The target was a DUF4286 domain-containing protein from Cytophagales.

Target sequence: MILYNETVSVDNTVADEWLQWMKEVHIPTVMETGFFLSNQISRLMHEVANDGTTYAVQYTCRSLDDLEEYQREHASEIDSRHDQRYQGKYVVFRSMLEVVAKDVERK

Starting nanobody, numbered sequentially along the chain: QLQLVESGGGLVQAGGSLRLSCTASGSVLNEGWFRQGPGKEREFVAVIDLQTGNKYYVDSVKGRFTISRDNAKNTLYLQMNSLKSEDTAVYYCAALSASDISRIYWGKGTRVTVSS

Modelled complex:
Amino acid sequence: MILYNETVSVDNTVADEWLQWMKEVHIPTVMETGFFLSNQISRLMHEVANDGTTYAVQYTCRSLDDLEEYQREHASEIDSRHDQRYQGKYVVFRSMLEVVAKDVERK
Amino acid sequence: QLQLVESGGGLVQAGGSLRLSCTASGSVLNEGWFRQGPGKEREFVAVIDLQTGNKYYVDSVKGRFTISRDNAKNTLYLQMNSLKSEDTAVYYCAALSASDISRIYWGKGTRVTVSS
């Protein structure tokens, strides 16, 4: 299982609007491709004061082959829509991690 | 804590060349160059994805700028050719640390001034 991670620094002037758009439009669009099992968006806490707010947008995928197919078939168009809306207001870095162990919630 | 140190900025005439360097103190997954011109917003210039080797450029620098990396020296380069006055900016190195993928680290920047 692969964790597809996007670390996004968003300009503070648009961060609240960006987060709503991410939750209501972008993340649902990514999930509708059928390549991802789950998603999570988290905000970096205790960040040193700067012009931006940092988020981790994470998707779980069954395999590297599925992630690579998503990247070939969908990523360019989906990422382009985000860029058209927020050009100059964000920075994103992407990484791929293999999930080697995971505990389920206990209670 | 990851540290990024840029160098190679300076004053250059239009049509000239500069090579920027950024040395990282630890392992990185992605690195890129960003710039901020006088009175402008910070803009993306170039990035290299170190997991795939793919390189991406903003349209305004395609064919003039080349991003590259010396892995042995842990150093990112930006070769800037055919410089124009609109390339005048503070250039920043930024990276995603291999040890903390939730945080983007930034250098202090190096100033590039292109005179006519």
């Amino acid at each position: 299982m692969i964790l597809y991670n996007e670390t996004v620094s968003v300009d503070n002037t648009v961060a609240d609007e960006w987060l709503q758009w991410m939750k209501e439009v972008h993340i649902p669009t990514v999930m509708e491709t059928g390549f991802f099992l789950s998603n999570q968006i988290s905000r970096l806490m205790h960040e040193v004061a700067n012009d931006g707010t940092t988020y981790a947008v994470q998707y779980t995928c069954r395999s590297l082959d599925d992630l690579e197919e998503y990247q070939r078939e969908h990523a360019s168009e989906i990422d382009s829509r985000h860029d058209q809306r927020y050009q100059g207001k964000y920075v994103v870095f992407r990484s791929m991690l293999e999930v080697v162990a995971k505990d389920v919630e206990r209670k | 804590q990851l540290q990024l140190v840029e160098s190679g900025g300076g004053l250059v005439q239009a049509g000239g060349s500069l090579r920027l360097s950024c040395t990282a103190s630890g392992s990185v997954l992605n690195e890129g160059w960003f710039r901020q011109g006088p009175g402008k917003e910070r803009e993306f210039v170039a990035v290299i994805d170190l997991q795939t080797g793919n390189k991406y450029y903003v349209d305004s620098v395609k064919g003039r700028f080349t991003i590259s990396r010396d892995n042995a020296k842990n150093t990112l380069y930006l070769q800037m050719n055919s410089l124009k006055s609109e390339d005048t900016a503070v250039y920043y190195c930024a990276a995603l640390s291999a040890s903390d993928i939730s945080r983007i680290y930034w250098g202090k920047g190096t100033r590039v001034t292109v005179s006519s």

All structures and binding outcomes described here were computed, and none was tested by experiment.

The first design carried Q51F+L96F+R103F and was predicted to form a far less stable complex than the starting nanobody. Originally, binder Q51 had lain against target M96 and hydrogen-bonded to its backbone, while L96 met target T7 and F93, and R103 met target L44. The variant could not be placed reliably on the target. A lost hydrogen bond and crowding by three rings were both plausible causes.

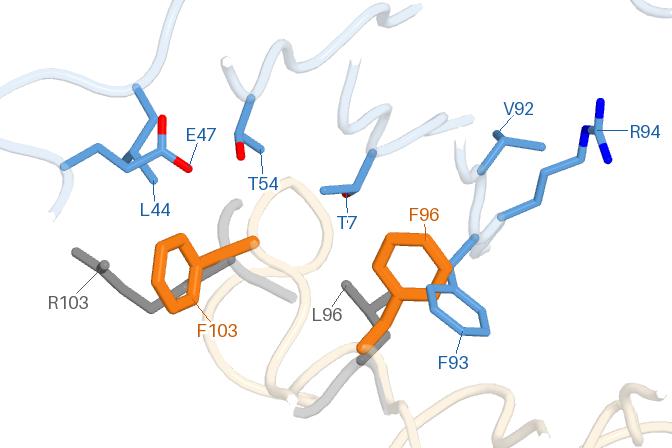
L96F+R103F laid onto the earlier pose, with old side chains in gray, new ones in orange and target residues, including T7, L44 and F93, in blue. The close-ups each come from a single predicted structure, whose polar contacts are dashed; the text goes by what most predictions agree on, which may be fewer bonds.

Relative to the starting nanobody, N30D+A94G+A95L sharply lowered predicted affinity and left the binding mode uncertain. Binder N30 and A94 had rested on target F93, which A95 only grazed, and N30 had hydrogen-bonded to the backbone of target R94. Added charge, a missing methyl group and a bulkier neighbor could each have disturbed the fit around that ring.

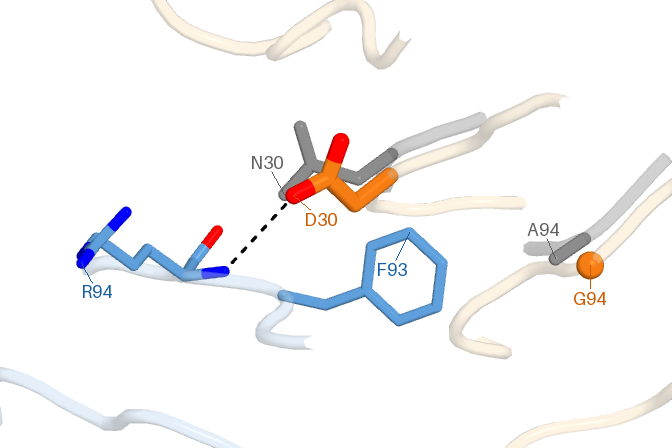
N30D+A94G beside target F93 and R94.

For N30A+E31W+K55I, the predicted change in binding was an increase, and this became the best design so far. Binder A30 stayed against target F93 but gave up the hydrogen bond to target R94. W31 only brushed F93, as the glutamate had, and position 55 made no lasting contact with either side chain. The contacts did not explain the gain, and no single substitution could be credited.

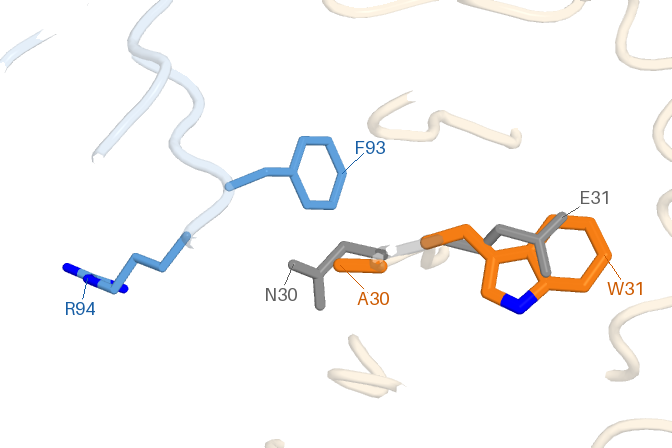
N30A+E31W beside target F93 and R94.

With I104V added, the complex was expected to be much less stable. Binder I104 had been seated against T7, S9 and F93 on the target's strands, whereas the valine variant had no dependable placement. Valine is only one carbon smaller, which suggested that this site needed to be filled closely.

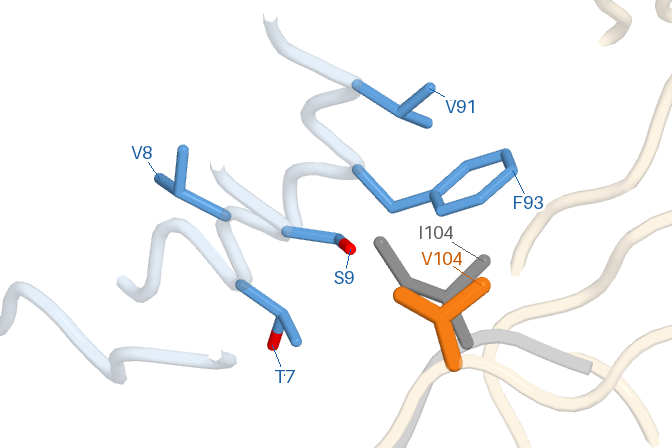
I104V among target T7, S9 and F93.

Against the best design so far, Q51M+I101T+R103Q greatly reduced predicted affinity. Binder Q51 had contacted target S95 and M96, and R103 target L44, while I101 had lain against target N5 and L97 with its backbone hydrogen-bonded to target T7. Methionine cannot reproduce glutamine's hydrogen bond to the M96 backbone, and threonine offers less nonpolar surface than isoleucine, but without a trustworthy model these explanations remained tentative.

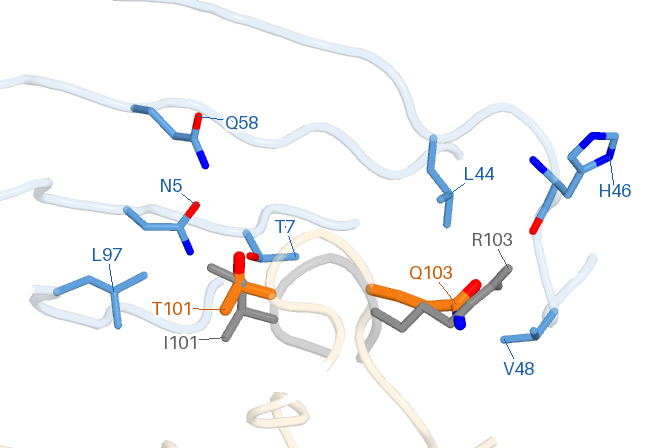
I101T+R103Q near target N5, T7, L44 and L97.

The computed effect of I104K was a large decrease in binding, with no well-defined complex. The substitution presumably forced a charged, flexible side chain into the space that isoleucine had filled beside target T7, S9 and F93, none of which could offset its charge.

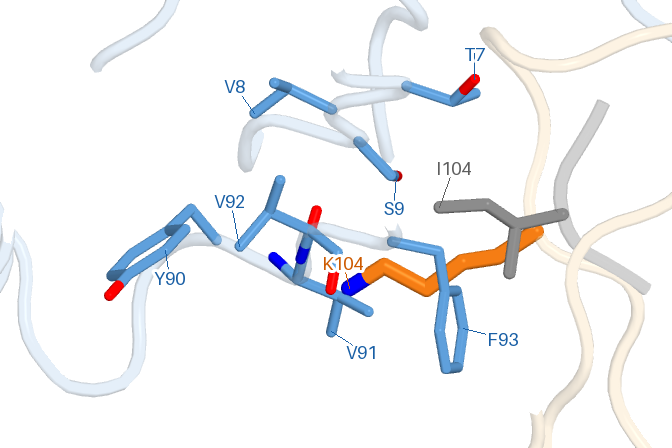
I104K laid onto the earlier pose, near target T7, S9 and F93.

A design with I104F was predicted to make a far less stable complex, and its orientation was unresolved. Phenylalanine preserved the hydrophobic character of the position, so the result implied that the site formed by target T7, S9 and F93 also selected for size and shape.

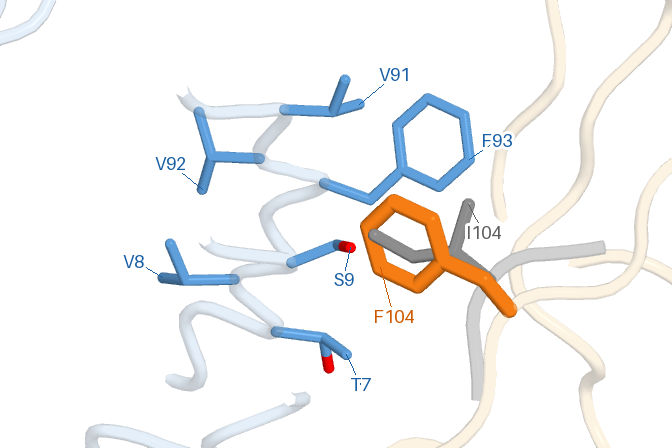
I104F among target T7, S9, V91 and F93.

Compared with the best design so far, L29S lowered modelled affinity steeply. Binder L29 had made only glancing contact with target S95, too little to explain why the variant could no longer be positioned with confidence. The leucine may instead have supported the nanobody's own loop.

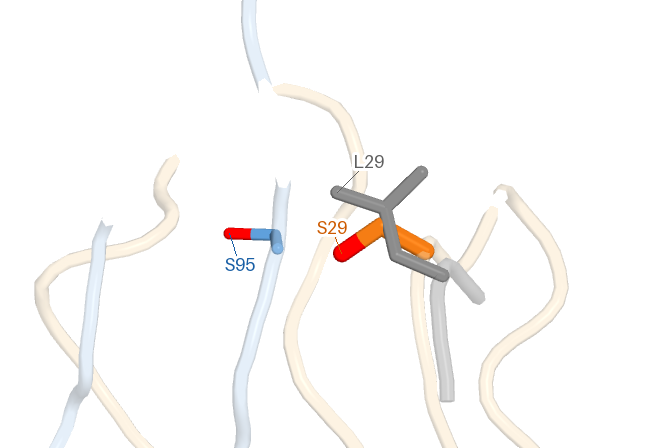
L29S beside target S95.

For S102M, essentially no change in binding was predicted, and the substitution was not kept. Binder S102 had skimmed target T7, L44 and T54, and the longer methionine settled against target L44 and A56. Binder R103 lost its own contact with L44, however, so the gain and loss may have cancelled.

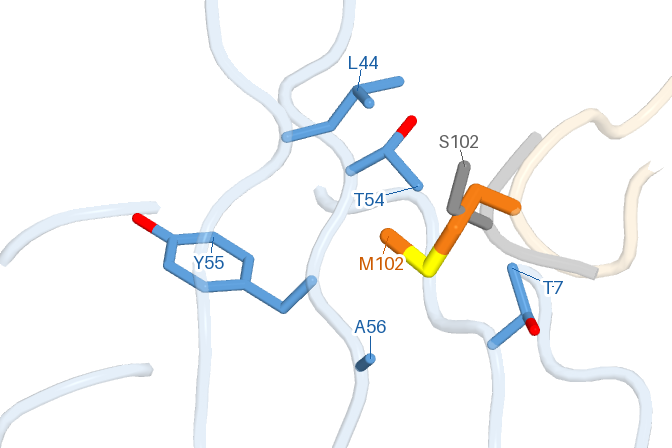
S102M near target T7, L44, T54 and A56.

With R103L, the complex was expected to be less stable. Both side chains lay against L44 in a target loop, so the contacts offered no clear reason. Arginine's length or charge may have better suited a region that also contained the acidic target E47, although no salt bridge was identified there.

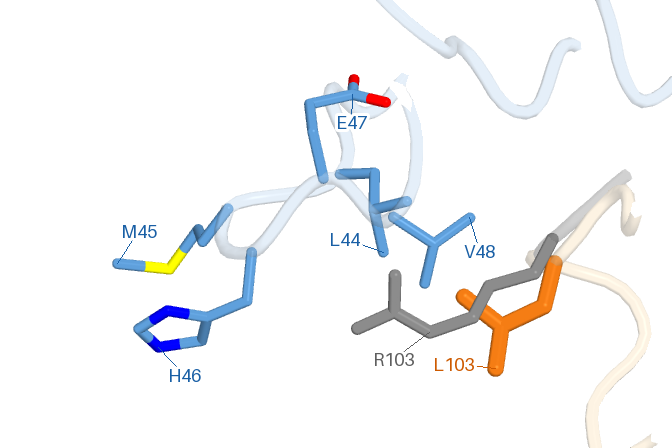
R103L beside target L44, H46 and E47.

Taking the best design so far as the baseline, I101L+S102T+I104L cut predicted affinity severely and yielded no reliable arrangement. The binder's two isoleucines had met target N5 and L97 (I101) and T7, S9 and F93 (I104), while S102 made only marginal contact. Leucine has isoleucine's volume but branches differently, so shape may have mattered, though the three substitutions were not separated.

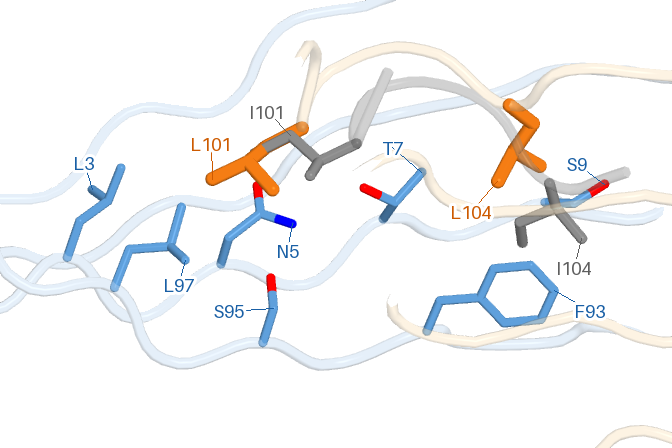
I101L+I104L among target N5, T7, S9, F93 and L97.

S102F produced an increase in predicted binding and was carried forward. In place of serine's light touches on target T7, L44 and T54, the ring rested on target A56, although binder I101 lost its contact with target N5. Alanine's small side chain probably left room for a large hydrophobic partner. Because methionine had also reached A56 without a net benefit, the flat, rigid ring may have been the better fit.

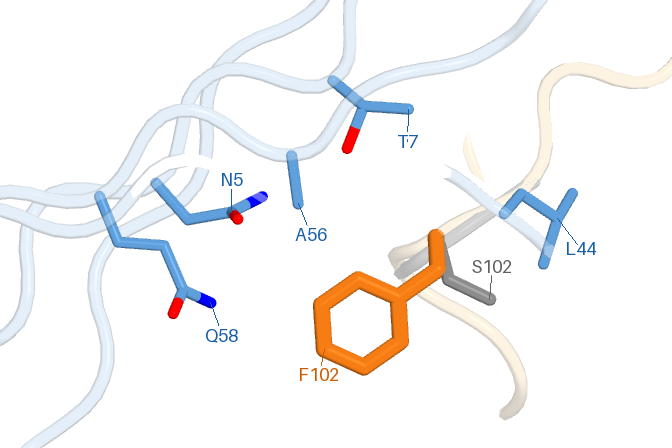
S102F near target N5, T7, L44 and A56.

Once this nanobody acquired W31L+I101Q+F102D, its complex was predicted to be far less stable and could not be modelled with certainty. Binder W31 had scarcely reached target F93, but I101 and F102 had covered target L97 and A56, respectively. Setting polar and charged groups against those nonpolar residues was a likely, though unisolated, cause.

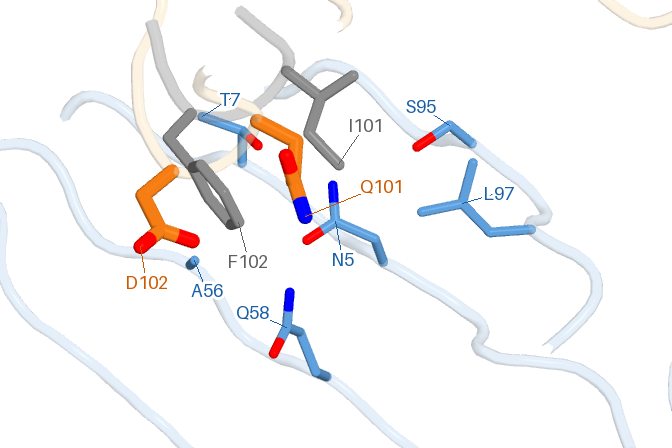
I101Q+F102D near target T7, A56 and L97.

Tried again on the background containing F102, I104V greatly lowered predicted affinity. Here binder I104 had contacted target T7, V91 and F93, and the valine met S9 and F93 instead. The shorter side chain apparently could not span the same surface, consistent with a need for close filling.

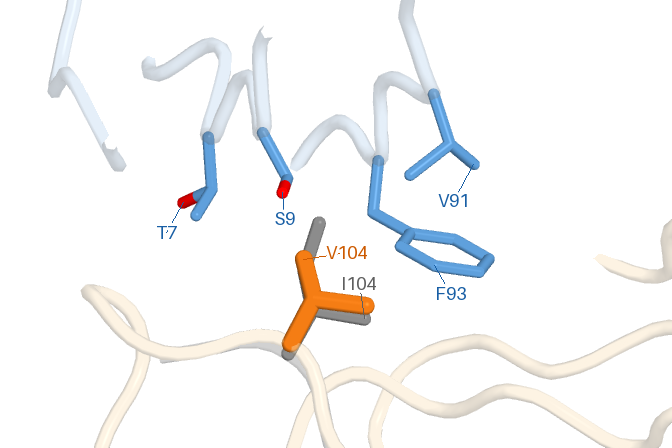
I104V among target T7, S9, V91 and F93.

For A30E+I101N+F102L, the computed change in binding was a decrease. Binder E30 kept contact with target F93 and added a hydrogen bond to the backbone of target R94. N101 hydrogen-bonded to target S95 and, through its backbone, to target N5 and T7, but gave up the packing against L97. L102 only grazed target A56 and its surroundings. Taken together, the new hydrogen bonds seemed not to repay the lost hydrophobic contact.

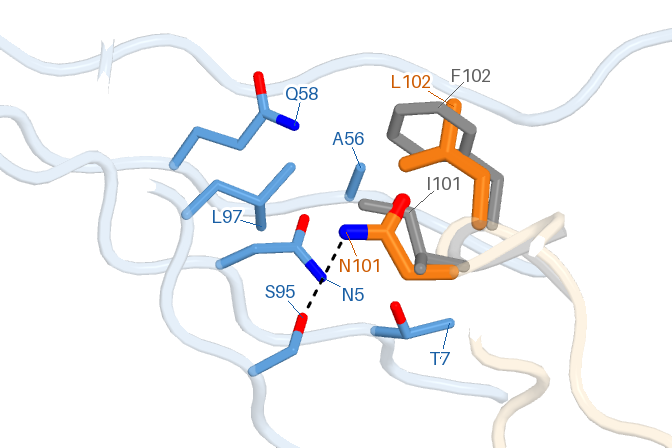
I101N+F102L near target N5, T7, A56, S95 and L97.

A design bearing Q51A was expected to form a much less stable complex. Glutamine had both lain against target M96 and hydrogen-bonded to its backbone, whereas alanine hardly reached it. This single substitution pointed to a need for length and a polar tip at that strand, without distinguishing their contributions.

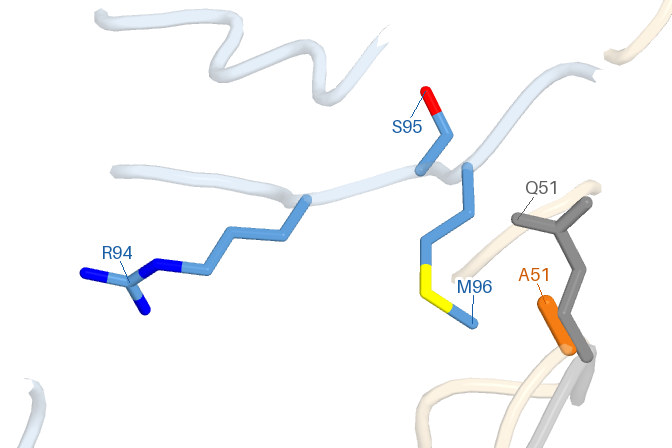
Q51A beside target R94, S95 and M96.

Relative to the best design so far, D49Y raised predicted affinity by a large margin and was retained. The binder's aspartate had only brushed target R94. Tyrosine pressed against target F93 and R94 and hydrogen-bonded to the R94 backbone. Its ring probably extended the hydrophobic cover over F93 while its hydroxyl satisfied a backbone polar group.

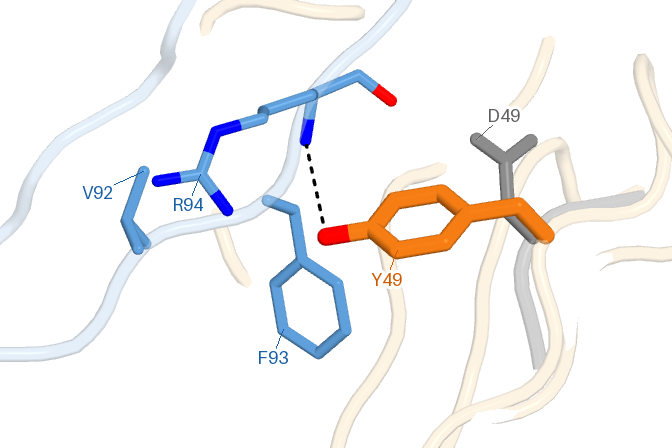
D49Y beside target V92, F93 and R94.

The best design overall thus carried N30A+E31W+D49Y+K55I+S102F. Its interface was modelled with confidence, and it was predicted to bind far better than the starting nanobody.

Final sequence: QLQLVESGGGLVQAGGSLRLSCTASGSVLAWGWFRQGPGKEREFVAVIYLQTGNIYYVDSVKGRFTISRDNAKNTLYLQMNSLKSEDTAVYYCAALSASDIFRIYWGKGTRVTVSS

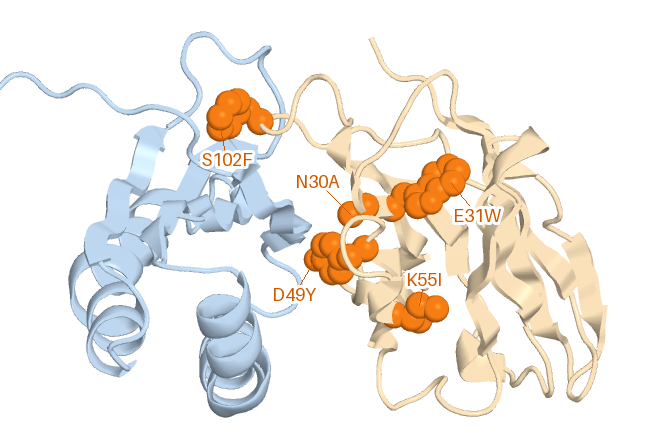
The whole final complex, with the target in pale blue, the binder in pale orange and side chains that differ from the start as orange spheres.

Overall, the predictions favored a binder that enclosed target F93 and the nearby V91 and T7 in hydrophobic side chains, supplied by A30, F34, V47, Y49, A94, L96, I104 and W106. Around this core, binder Q51 and T52 met target M96, I101 met target L97 and T7, F102 covered target A56, and E41 formed a salt bridge with target K89. Several of these positions were never varied alone, so their roles were inferred from contacts.

The clearest predicted preferences were for tyrosine at binder position 49 and glutamine at 51, each combining packing with a hydrogen bond to the target backbone, for phenylalanine at 102, and for isoleucine at 104, where smaller, larger and charged replacements all fared far worse. The predictions also favored keeping binder L29 and R103 despite their modest contacts and, on the weaker evidence of combined substitutions, I101. They disfavored shortening Q51, assuming that a conservative substitution at 104 would be harmless, and trading hydrophobic contact at 101 and 102 for polar interactions.